Designing a minibinder against an Amnibacterium N-acetyltransferase

The surface this binder covers is a stretch of beta sheet, with adjoining loops, on an N-acetyltransferase from Amnibacterium. It is rich in acidic side chains, with nonpolar residues, glycines and an arginine among them. The binder is a helical protein of 71 residues. All structures and effects described here come from a computational prediction, and real binding may differ.

Target sequence: MTEISVEHDAEHDRYVALLEGEPIGELVYRDTAEGRVFTHSGIVPEHEHHGYGTQMVRAGLDDTRQAGIRPIGQCPMVRNFLAEHPDYARPLER

Starting binder sequence: MTEDDRRRLIDIYPFAAGKHIEKFLAKPSPSEGERARFRRLIDRIVEVFREHGEDEKARDLAAARDRALAA

Predicted starting complex, target first:
Amino acid sequence: MTEISVEHDAEHDRYVALLEGEPIGELVYRDTAEGRVFTHSGIVPEHEHHGYGTQMVRAGLDDTRQAGIRPIGQCPMVRNFLAEHPDYARPLER
Amino acid sequence: MTEDDRRRLIDIYPFAAGKHIEKFLAKPSPSEGERARFRRLIDRIVEVFREHGEDEKARDLAAARDRALAA
């Protein structure tokens, strides 16, 4: 079983998925007054269909929620995740 | 490889390398296993640079790897 790590590249408004040290995907956002709008997401073709996209989205949404920011899904991967996990649409309360 | 994939590789791989170095240098006494894993992670990125003709980036990153391991 292989896990990815997910790093927040705040300078470029994205989360980067790393598999064994190599970048394989990114989850891009734009912060607005309404929340963090996830505009683009992708996993490189050779690593698709292994669940890495879902892992990347979960990690990015966890980080966003922990920062108290409302996630908004514009790209399909995040929209689908939020439809399946509605509790992720709420930021964590303190 | 598409032009978008090339742009992502150029843009993302330096970020990944920087993160590996940052995390390694944050360890006060890295184990032999941690040192070996760090070397493997950076070597993979160096090879990506070499495979794409980025020889200067590969040399610079290999030097940064060696400095981090010596610290």

In the starting model, the binder's first helix makes most of the contacts. Its Ile12, Tyr13 and Ala16 gather around the target's Pro23, and its Phe15 lies on the target's Glu7, Asp9 and Val16. Binder Lys19 and Lys23 meet target Glu7, while binder His20 hydrogen bonds to the backbone of target Gly21. From the second helix, Arg44 reaches the target's Glu20 and Glu22. Each round alters the binder and compares the result with the running best, initially this starting design.

Round 1 makes the substitution Tyr13Phe, and the predicted effect is negative. Phenylalanine is tyrosine without its hydroxyl, and either ring rests on the target's Pro23. Since that contact survives, the contacts do not explain the decline.

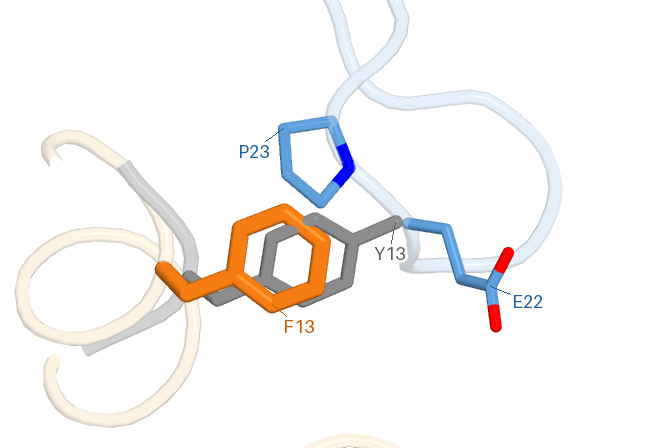
Tyr13Phe beside target Glu22 and Pro23, with the old side chain gray, the new one orange and the target's residues blue. These views use one predicted model apiece and draw its polar contacts as dashes; only those that persist from model to model count as bonds in the text.

Round 2 tries Arg8Lys, with a negative predicted effect. The arginine only grazes the target's Glu26 and Val44, and the lysine is similarly distant from Glu26 and His40. The positive charge is retained, so arginine's longer reach or broader charged tip may matter, though such faint contacts are thin evidence.

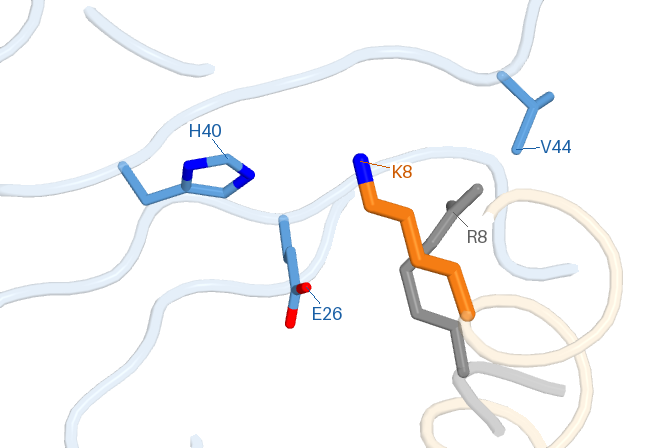
Arg8Lys with target Glu26, His40 and Val44.

In round 3, Tyr13Leu has a strongly negative predicted effect. Where tyrosine lay against the target's Pro23, the leucine variant cannot be placed on the target with confidence. Flat aromatic rings often stack well on proline, and a branched aliphatic side chain may be a poor replacement.

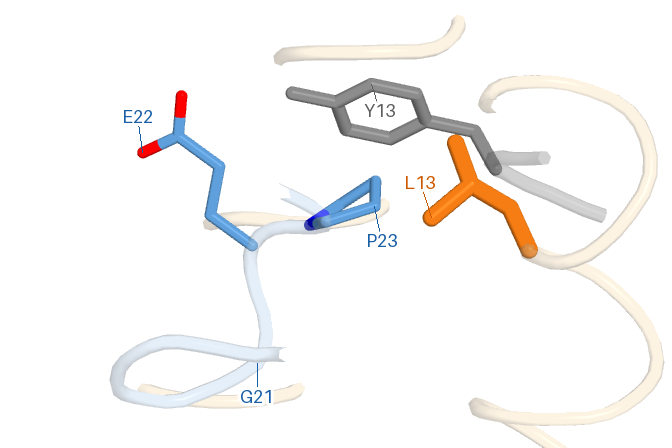
Tyr13Leu near target Gly21, Glu22 and Pro23.

Round 4 combines Asp11Ser with Tyr13Phe, and the predicted effect is strongly negative. Beforehand, Asp11 brushes the target's Arg14 and Tyr13 sits on its Pro23; afterwards, no reliable binding position emerges. The pair fares worse than Tyr13Phe alone, so serine appears to be no help in this setting.

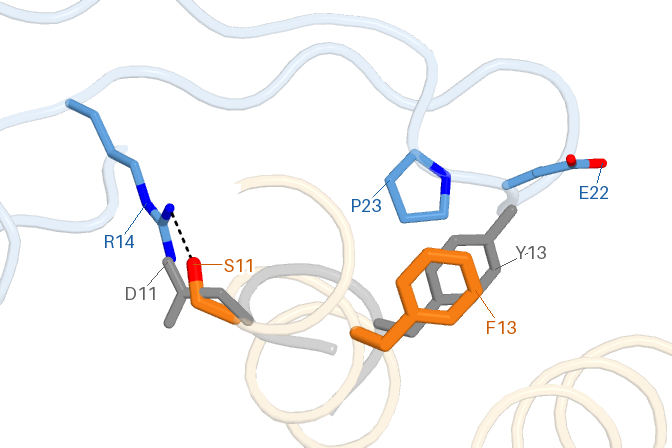
Asp11Ser and Tyr13Phe with target Arg14, Glu22 and Pro23.

For Arg8Tyr, in round 5, the predicted effect is about neutral. Tyrosine trades arginine's glancing contacts for a hydrogen bond to the target's His40. The backbone of binder Met1 and Thr2 now bonds to target Glu46, and binder Asp5 meets target Val44, but binder Ala16 leaves target Pro23. Gains and losses may cancel. The starting design remains the running best.

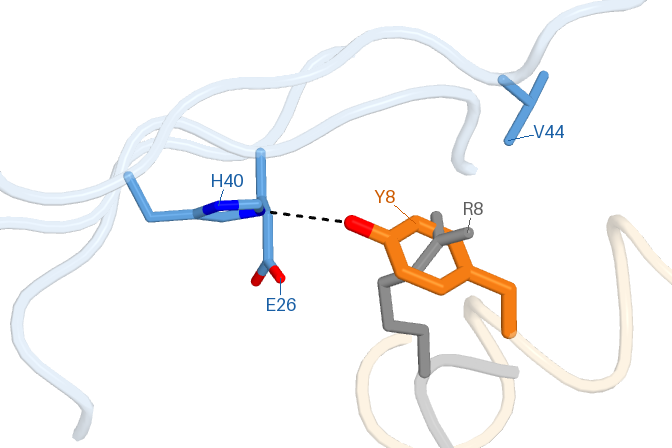
Arg8Tyr with target Glu26, His40 and Val44.

Round 6 pairs Asp11Ser with Pro14Val, and the predicted effect is strongly positive. Where aspartate hardly reached the target's Arg14, Ser11 hydrogen bonds to it through both side chain and backbone. Binder Tyr13 also gains packing and a hydrogen bond with target Glu22. Neither proline nor valine at position 14 holds a steady contact with the target, but proline lacks a backbone NH and strains helices, so removing it may let the first helix settle differently. Neither substitution is tested alone, and the credit belongs to the pair. Both enter the running best.

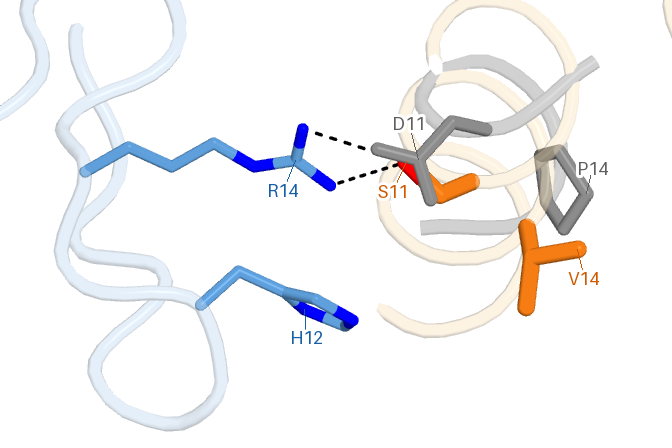
Asp11Ser and Pro14Val near target His12 and Arg14.

Round 7 introduces Arg44Leu, whose predicted effect is negative. In the running best, Arg44 forms a salt bridge with the target's Glu22. Leucine is shorter and uncharged and makes no lasting contact, and binder Tyr13 loses its own hold on Glu22. The arginine may therefore both pair with the glutamate and position it for the neighboring ring.

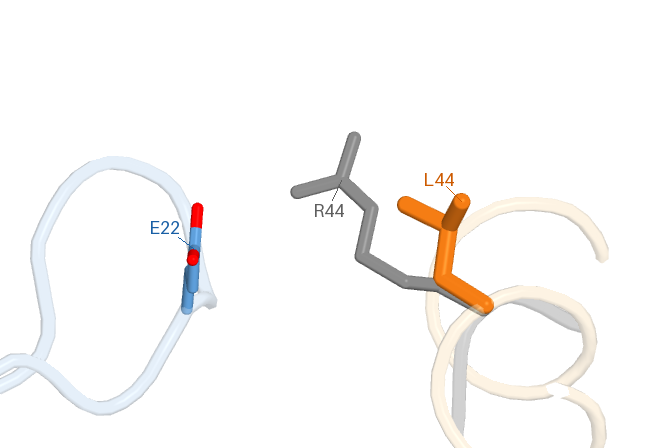
Arg44Leu with target Glu22.

Tyr13Val follows in round 8, with a large negative predicted effect. Tyrosine hydrogen bonds to the target's Glu22 and covers both Glu22 and Pro23, while valine keeps none of this. Together with the leucine result, this suggests that the position needs the reach and flat face of a ring.

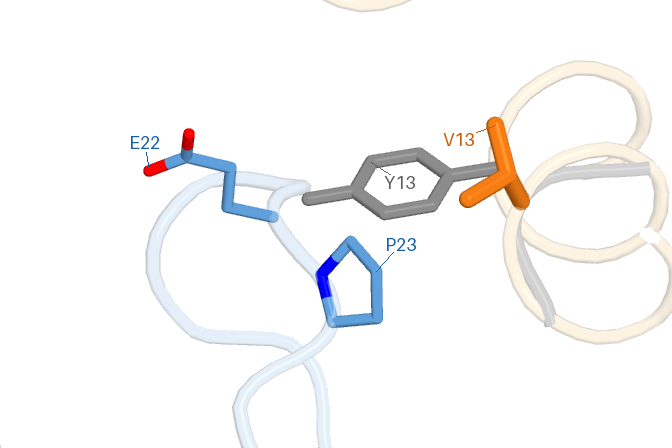
Tyr13Val beside target Glu22 and Pro23.

Round 9 tests Ser11Glu, and the predicted effect is strongly negative. Serine's hydrogen bonds to the target's Arg14 give way to slight contact with His12 and Arg14, and new packing of binder Ile12 on Arg14 does not compensate. An acid might seem the natural partner for arginine, yet neither aspartate nor glutamate forms a salt bridge here. Geometry probably counts for more than charge.

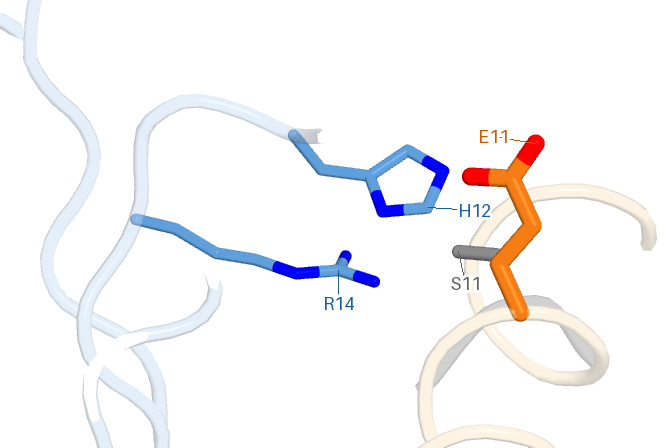
Ser11Glu with target His12 and Arg14.

In round 10 the substitution is Ile45Ala, and its predicted effect is positive. This position in the second helix has no steady target contact with either side chain, but binder Arg8 now lies against target His40. A smaller, helix-favoring residue may adjust how the binder's helices fit together, although the contacts cannot establish that. Ala45 joins the running best.

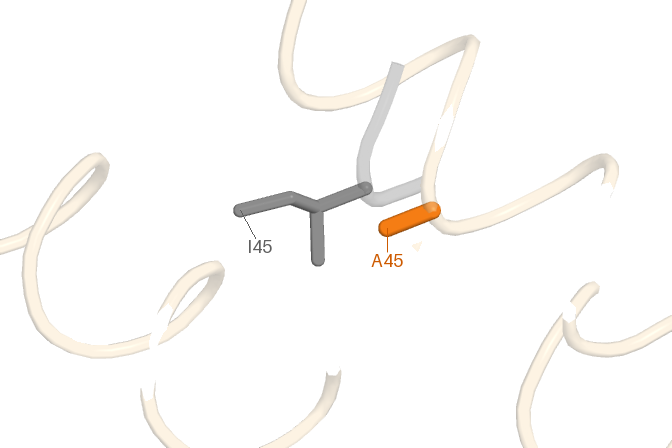
Ile45Ala, with no target residue close enough to be drawn.

Round 11 makes Arg8Asn and Ser11Glu together, for a strongly negative predicted effect. By now Arg8 has a salt bridge to the target's Glu26 as well as its His40 contact, whereas the short, neutral asparagine merely skims Glu26. Glu11 again gives up the hydrogen bonds to target Arg14. Because Ser11Glu is already very costly alone, asparagine's share is unknown.

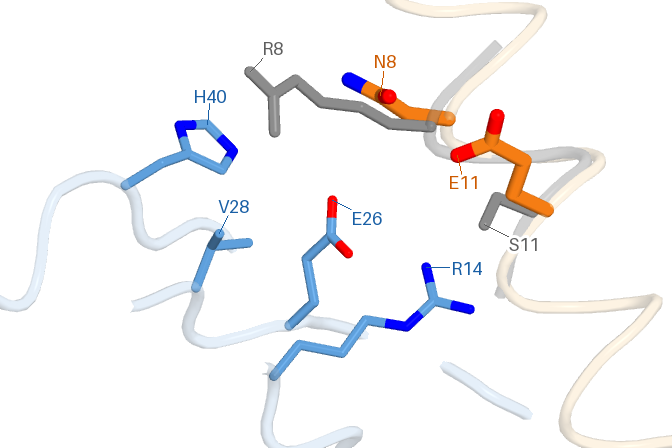
Arg8Asn and Ser11Glu with target Arg14, Glu26, Val28 and His40.

Leu9Gln and Leu41Arg come together in round 12, and the predicted effect is negative. Leu9 lightly touches the target's Val44, and glutamine has no stable contact. Arg41 keeps leucine's packing on target Gly21 and adds a hydrogen bond to the backbone of target Glu20, while binder Arg8 slips off target His40. The blame cannot be divided, but an added hydrogen bond evidently does not guarantee a better design.

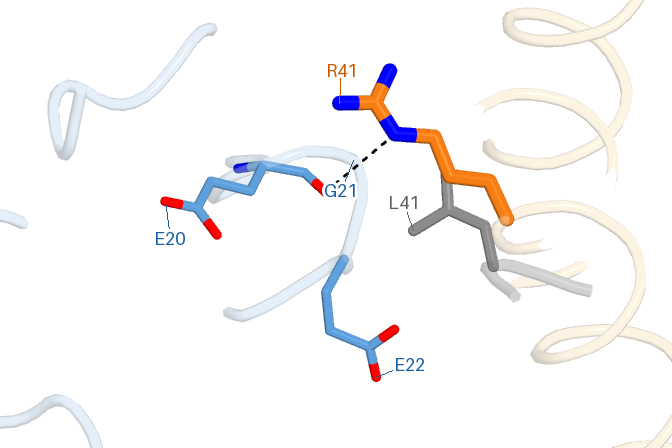
Leu41Arg near target Glu20, Gly21 and Glu22.

Round 13 reverses a charge with Arg44Glu, and the predicted effect is strongly negative. The original arginine pairs with the target's Glu22, and the variant has no dependable placement on the target. Repulsion between acids is a likely cause, which would explain why glutamate costs more than neutral leucine does.

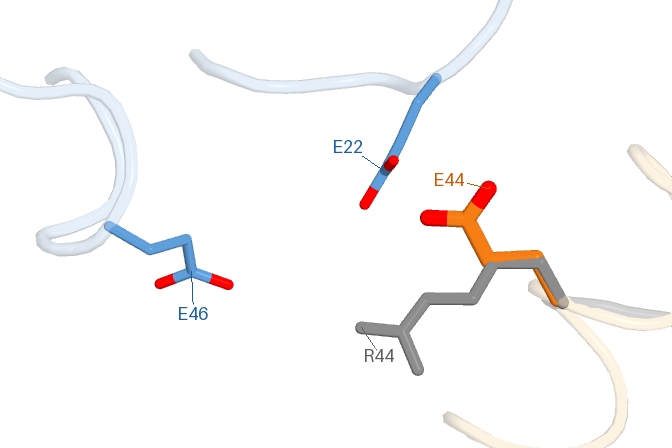
Arg44Glu, laid onto the earlier design's pose, with target Glu22 and Glu46.

Round 14 returns to Arg8Tyr, this time with a strongly negative predicted effect. Tyrosine lies on the target's Glu26 and hydrogen bonds to the backbone of Glu26 and Gly42, but arginine's salt bridge to Glu26 and its packing on His40 are gone. In round 5 the same substitution was neutral, plausibly because the arginine was then scarcely engaged and there was little to lose.

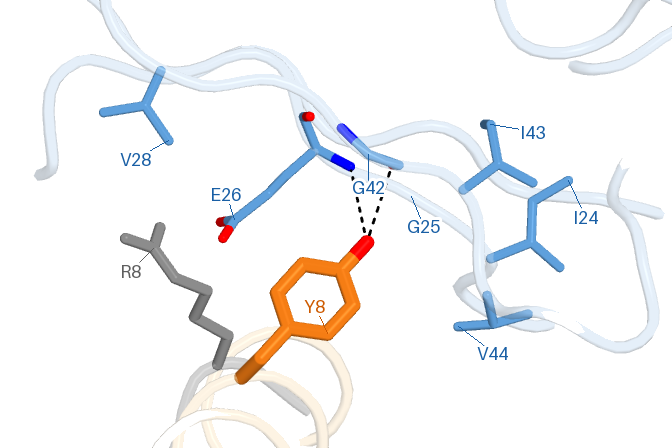
Arg8Tyr among target residues including Glu26, Gly42 and Val44.

The predicted effect of Ile12Tyr, in round 15, is strongly negative. Isoleucine fits against the target's Val16, Pro23 and Glu26, and tyrosine keeps Pro23 and Glu26 but loses Val16. Binder Lys19 gains contact with target Glu7, while binder Arg8 loses target His40. The long ring probably fits poorly in a spot that suits a compact, branched side chain, shifting the helix.

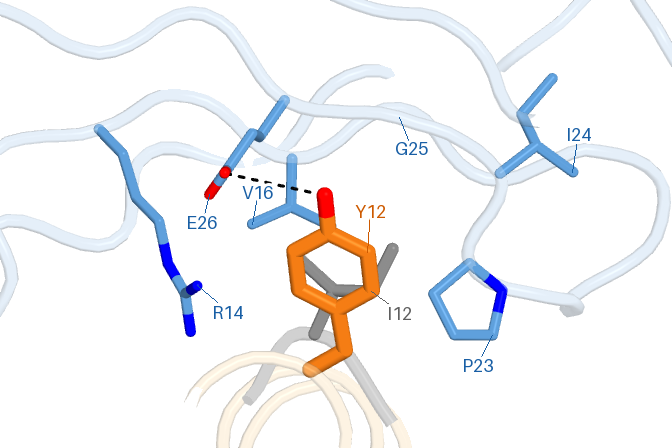
Ile12Tyr over target residues including Val16, Pro23 and Glu26.

Round 16 combines Ala16Glu and Leu41Met, and the predicted effect is strongly negative. Ala16 ordinarily sits on the target's Pro23 and Leu41 on its Gly21, but this variant yields no trustworthy complex. Forcing a larger, negative side chain against an acidic surface is the more obvious suspect, though the methionine cannot be cleared without a separate test.

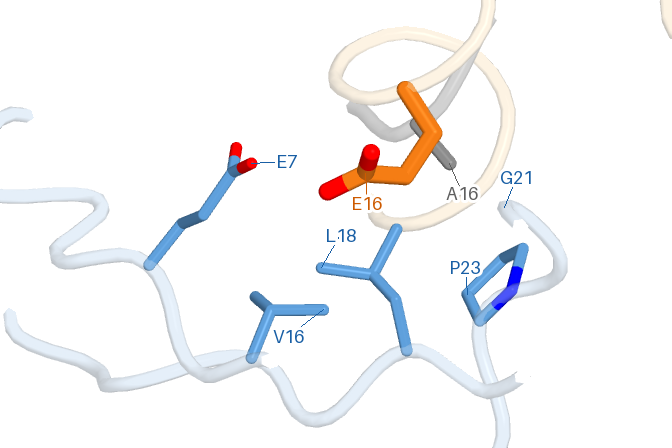
Ala16Glu with target Glu7, Val16, Leu18, Gly21 and Pro23.

Round 17 revisits Tyr13Phe, and the predicted effect is positive. The hydrogen bond to the target's Glu22 disappears, yet the ring still covers Glu22 and Pro23, and binder Ile12 gains contact with target Gly25. The hydroxyl seems dispensable in this setting, and losing it may allow a closer fit. The same substitution was unfavorable in round 1, before Ser11, Val14 and Ala45 were present, so its value depends on the surrounding design. Phe13 is carried into the running best.

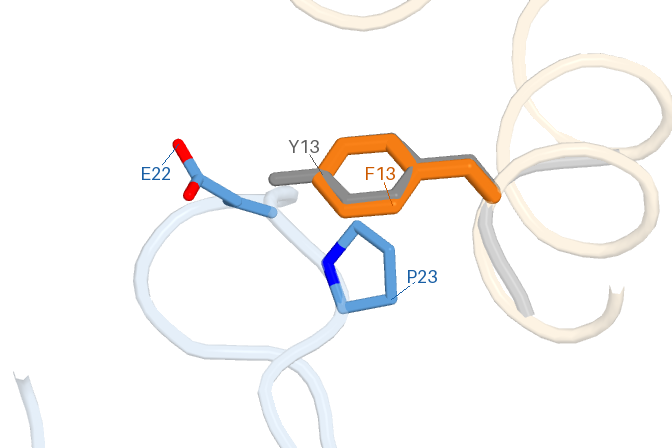
Tyr13Phe with target Glu22 and Pro23.

With Leu9Glu, round 18 gives a large negative predicted effect. Leucine's faint contact with the target's Val44 vanishes, binder Arg8 leaves target His40, and binder Ile12 loses target Gly25 and Glu26. Leu9 may help seat the first helix despite touching the target so little. That reading also fits the decline in round 12, which included a polar glutamine here.

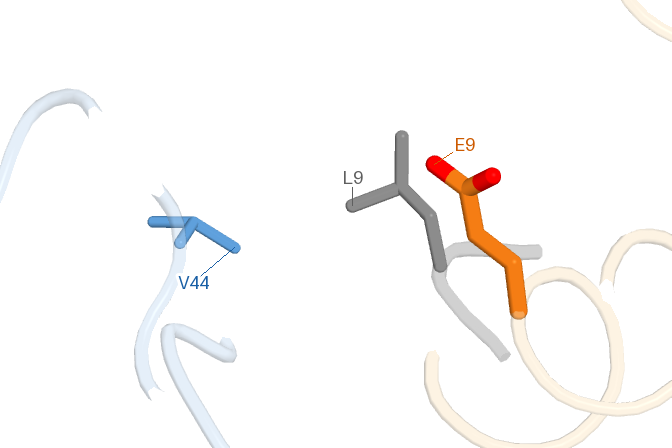
Leu9Glu near target Val44.

Round 19 makes Lys23Thr, and the predicted effect is essentially neutral. Threonine cannot keep lysine's salt bridge to the target's Glu7, but binder Lys19, a helical turn away, forms one instead. The neighboring lysine appears to cover the loss. The running best keeps Lys23.

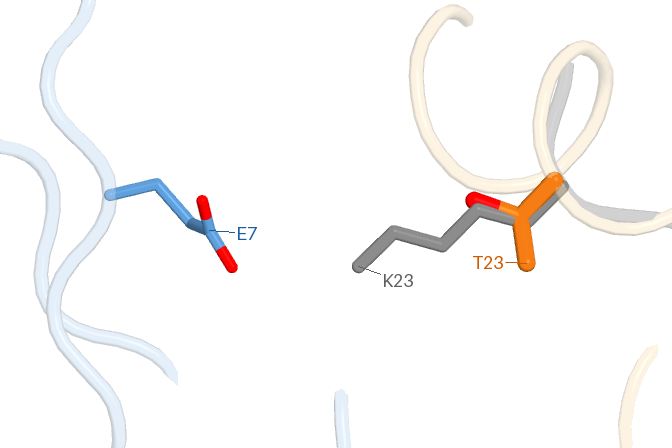
Lys23Thr with target Glu7.

The best design overall is the one from round 17, carrying Asp11Ser, Tyr13Phe, Pro14Val and Ile45Ala. It is predicted to be far better than the start, and its interface is modelled with confidence.

Final binder sequence: MTEDDRRRLISIFVFAAGKHIEKFLAKPSPSEGERARFRRLIDRAVEVFREHGEDEKARDLAAARDRALAA

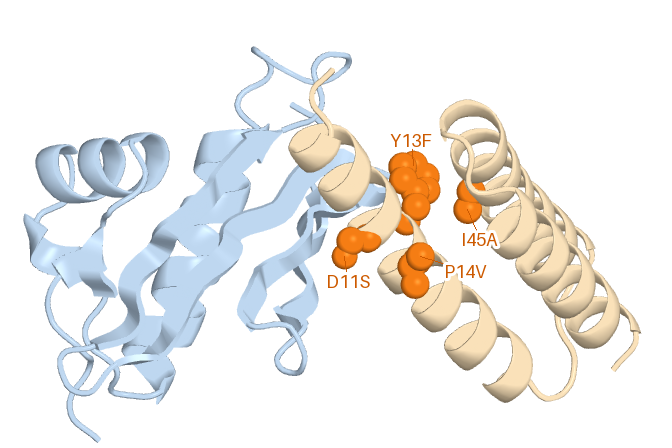
The whole final complex, with the target pale blue, the binder pale orange and the side chains that differ from the start as orange spheres.

The predictions favor a close nonpolar fit around the target's Pro23. That means a compact branched residue at binder position 12, reaching target Val16 as isoleucine does, and an aromatic ring at 13, with phenylalanine preferred in the final setting. Small Ala16 completes this cluster. Binder Phe15 lies on target Glu7, Asp9 and Val16, and binder His20 and Leu41 meet target Gly21. Phe15 and His20 are never varied, and Ala16 and Leu41 only alongside other substitutions, so their requirements are less certain.

Around this core, the predictions favor positive side chains facing the target's glutamates: Arg8 at Glu26, Arg44 at Glu22, and a lysine at Glu7, apparently from either position 19 or 23. At binder position 11, they favor a small serine hydrogen bonding to target Arg14, in company with Val14. Away from direct contact, they favor alanine at 45 and keeping leucine at 9. They disfavor glutamate at binder positions 9, 11 and 44, and probably 16, as well as a bulky ring at 12, leucine or valine at 13, and giving up Arg8 once its salt bridge has formed.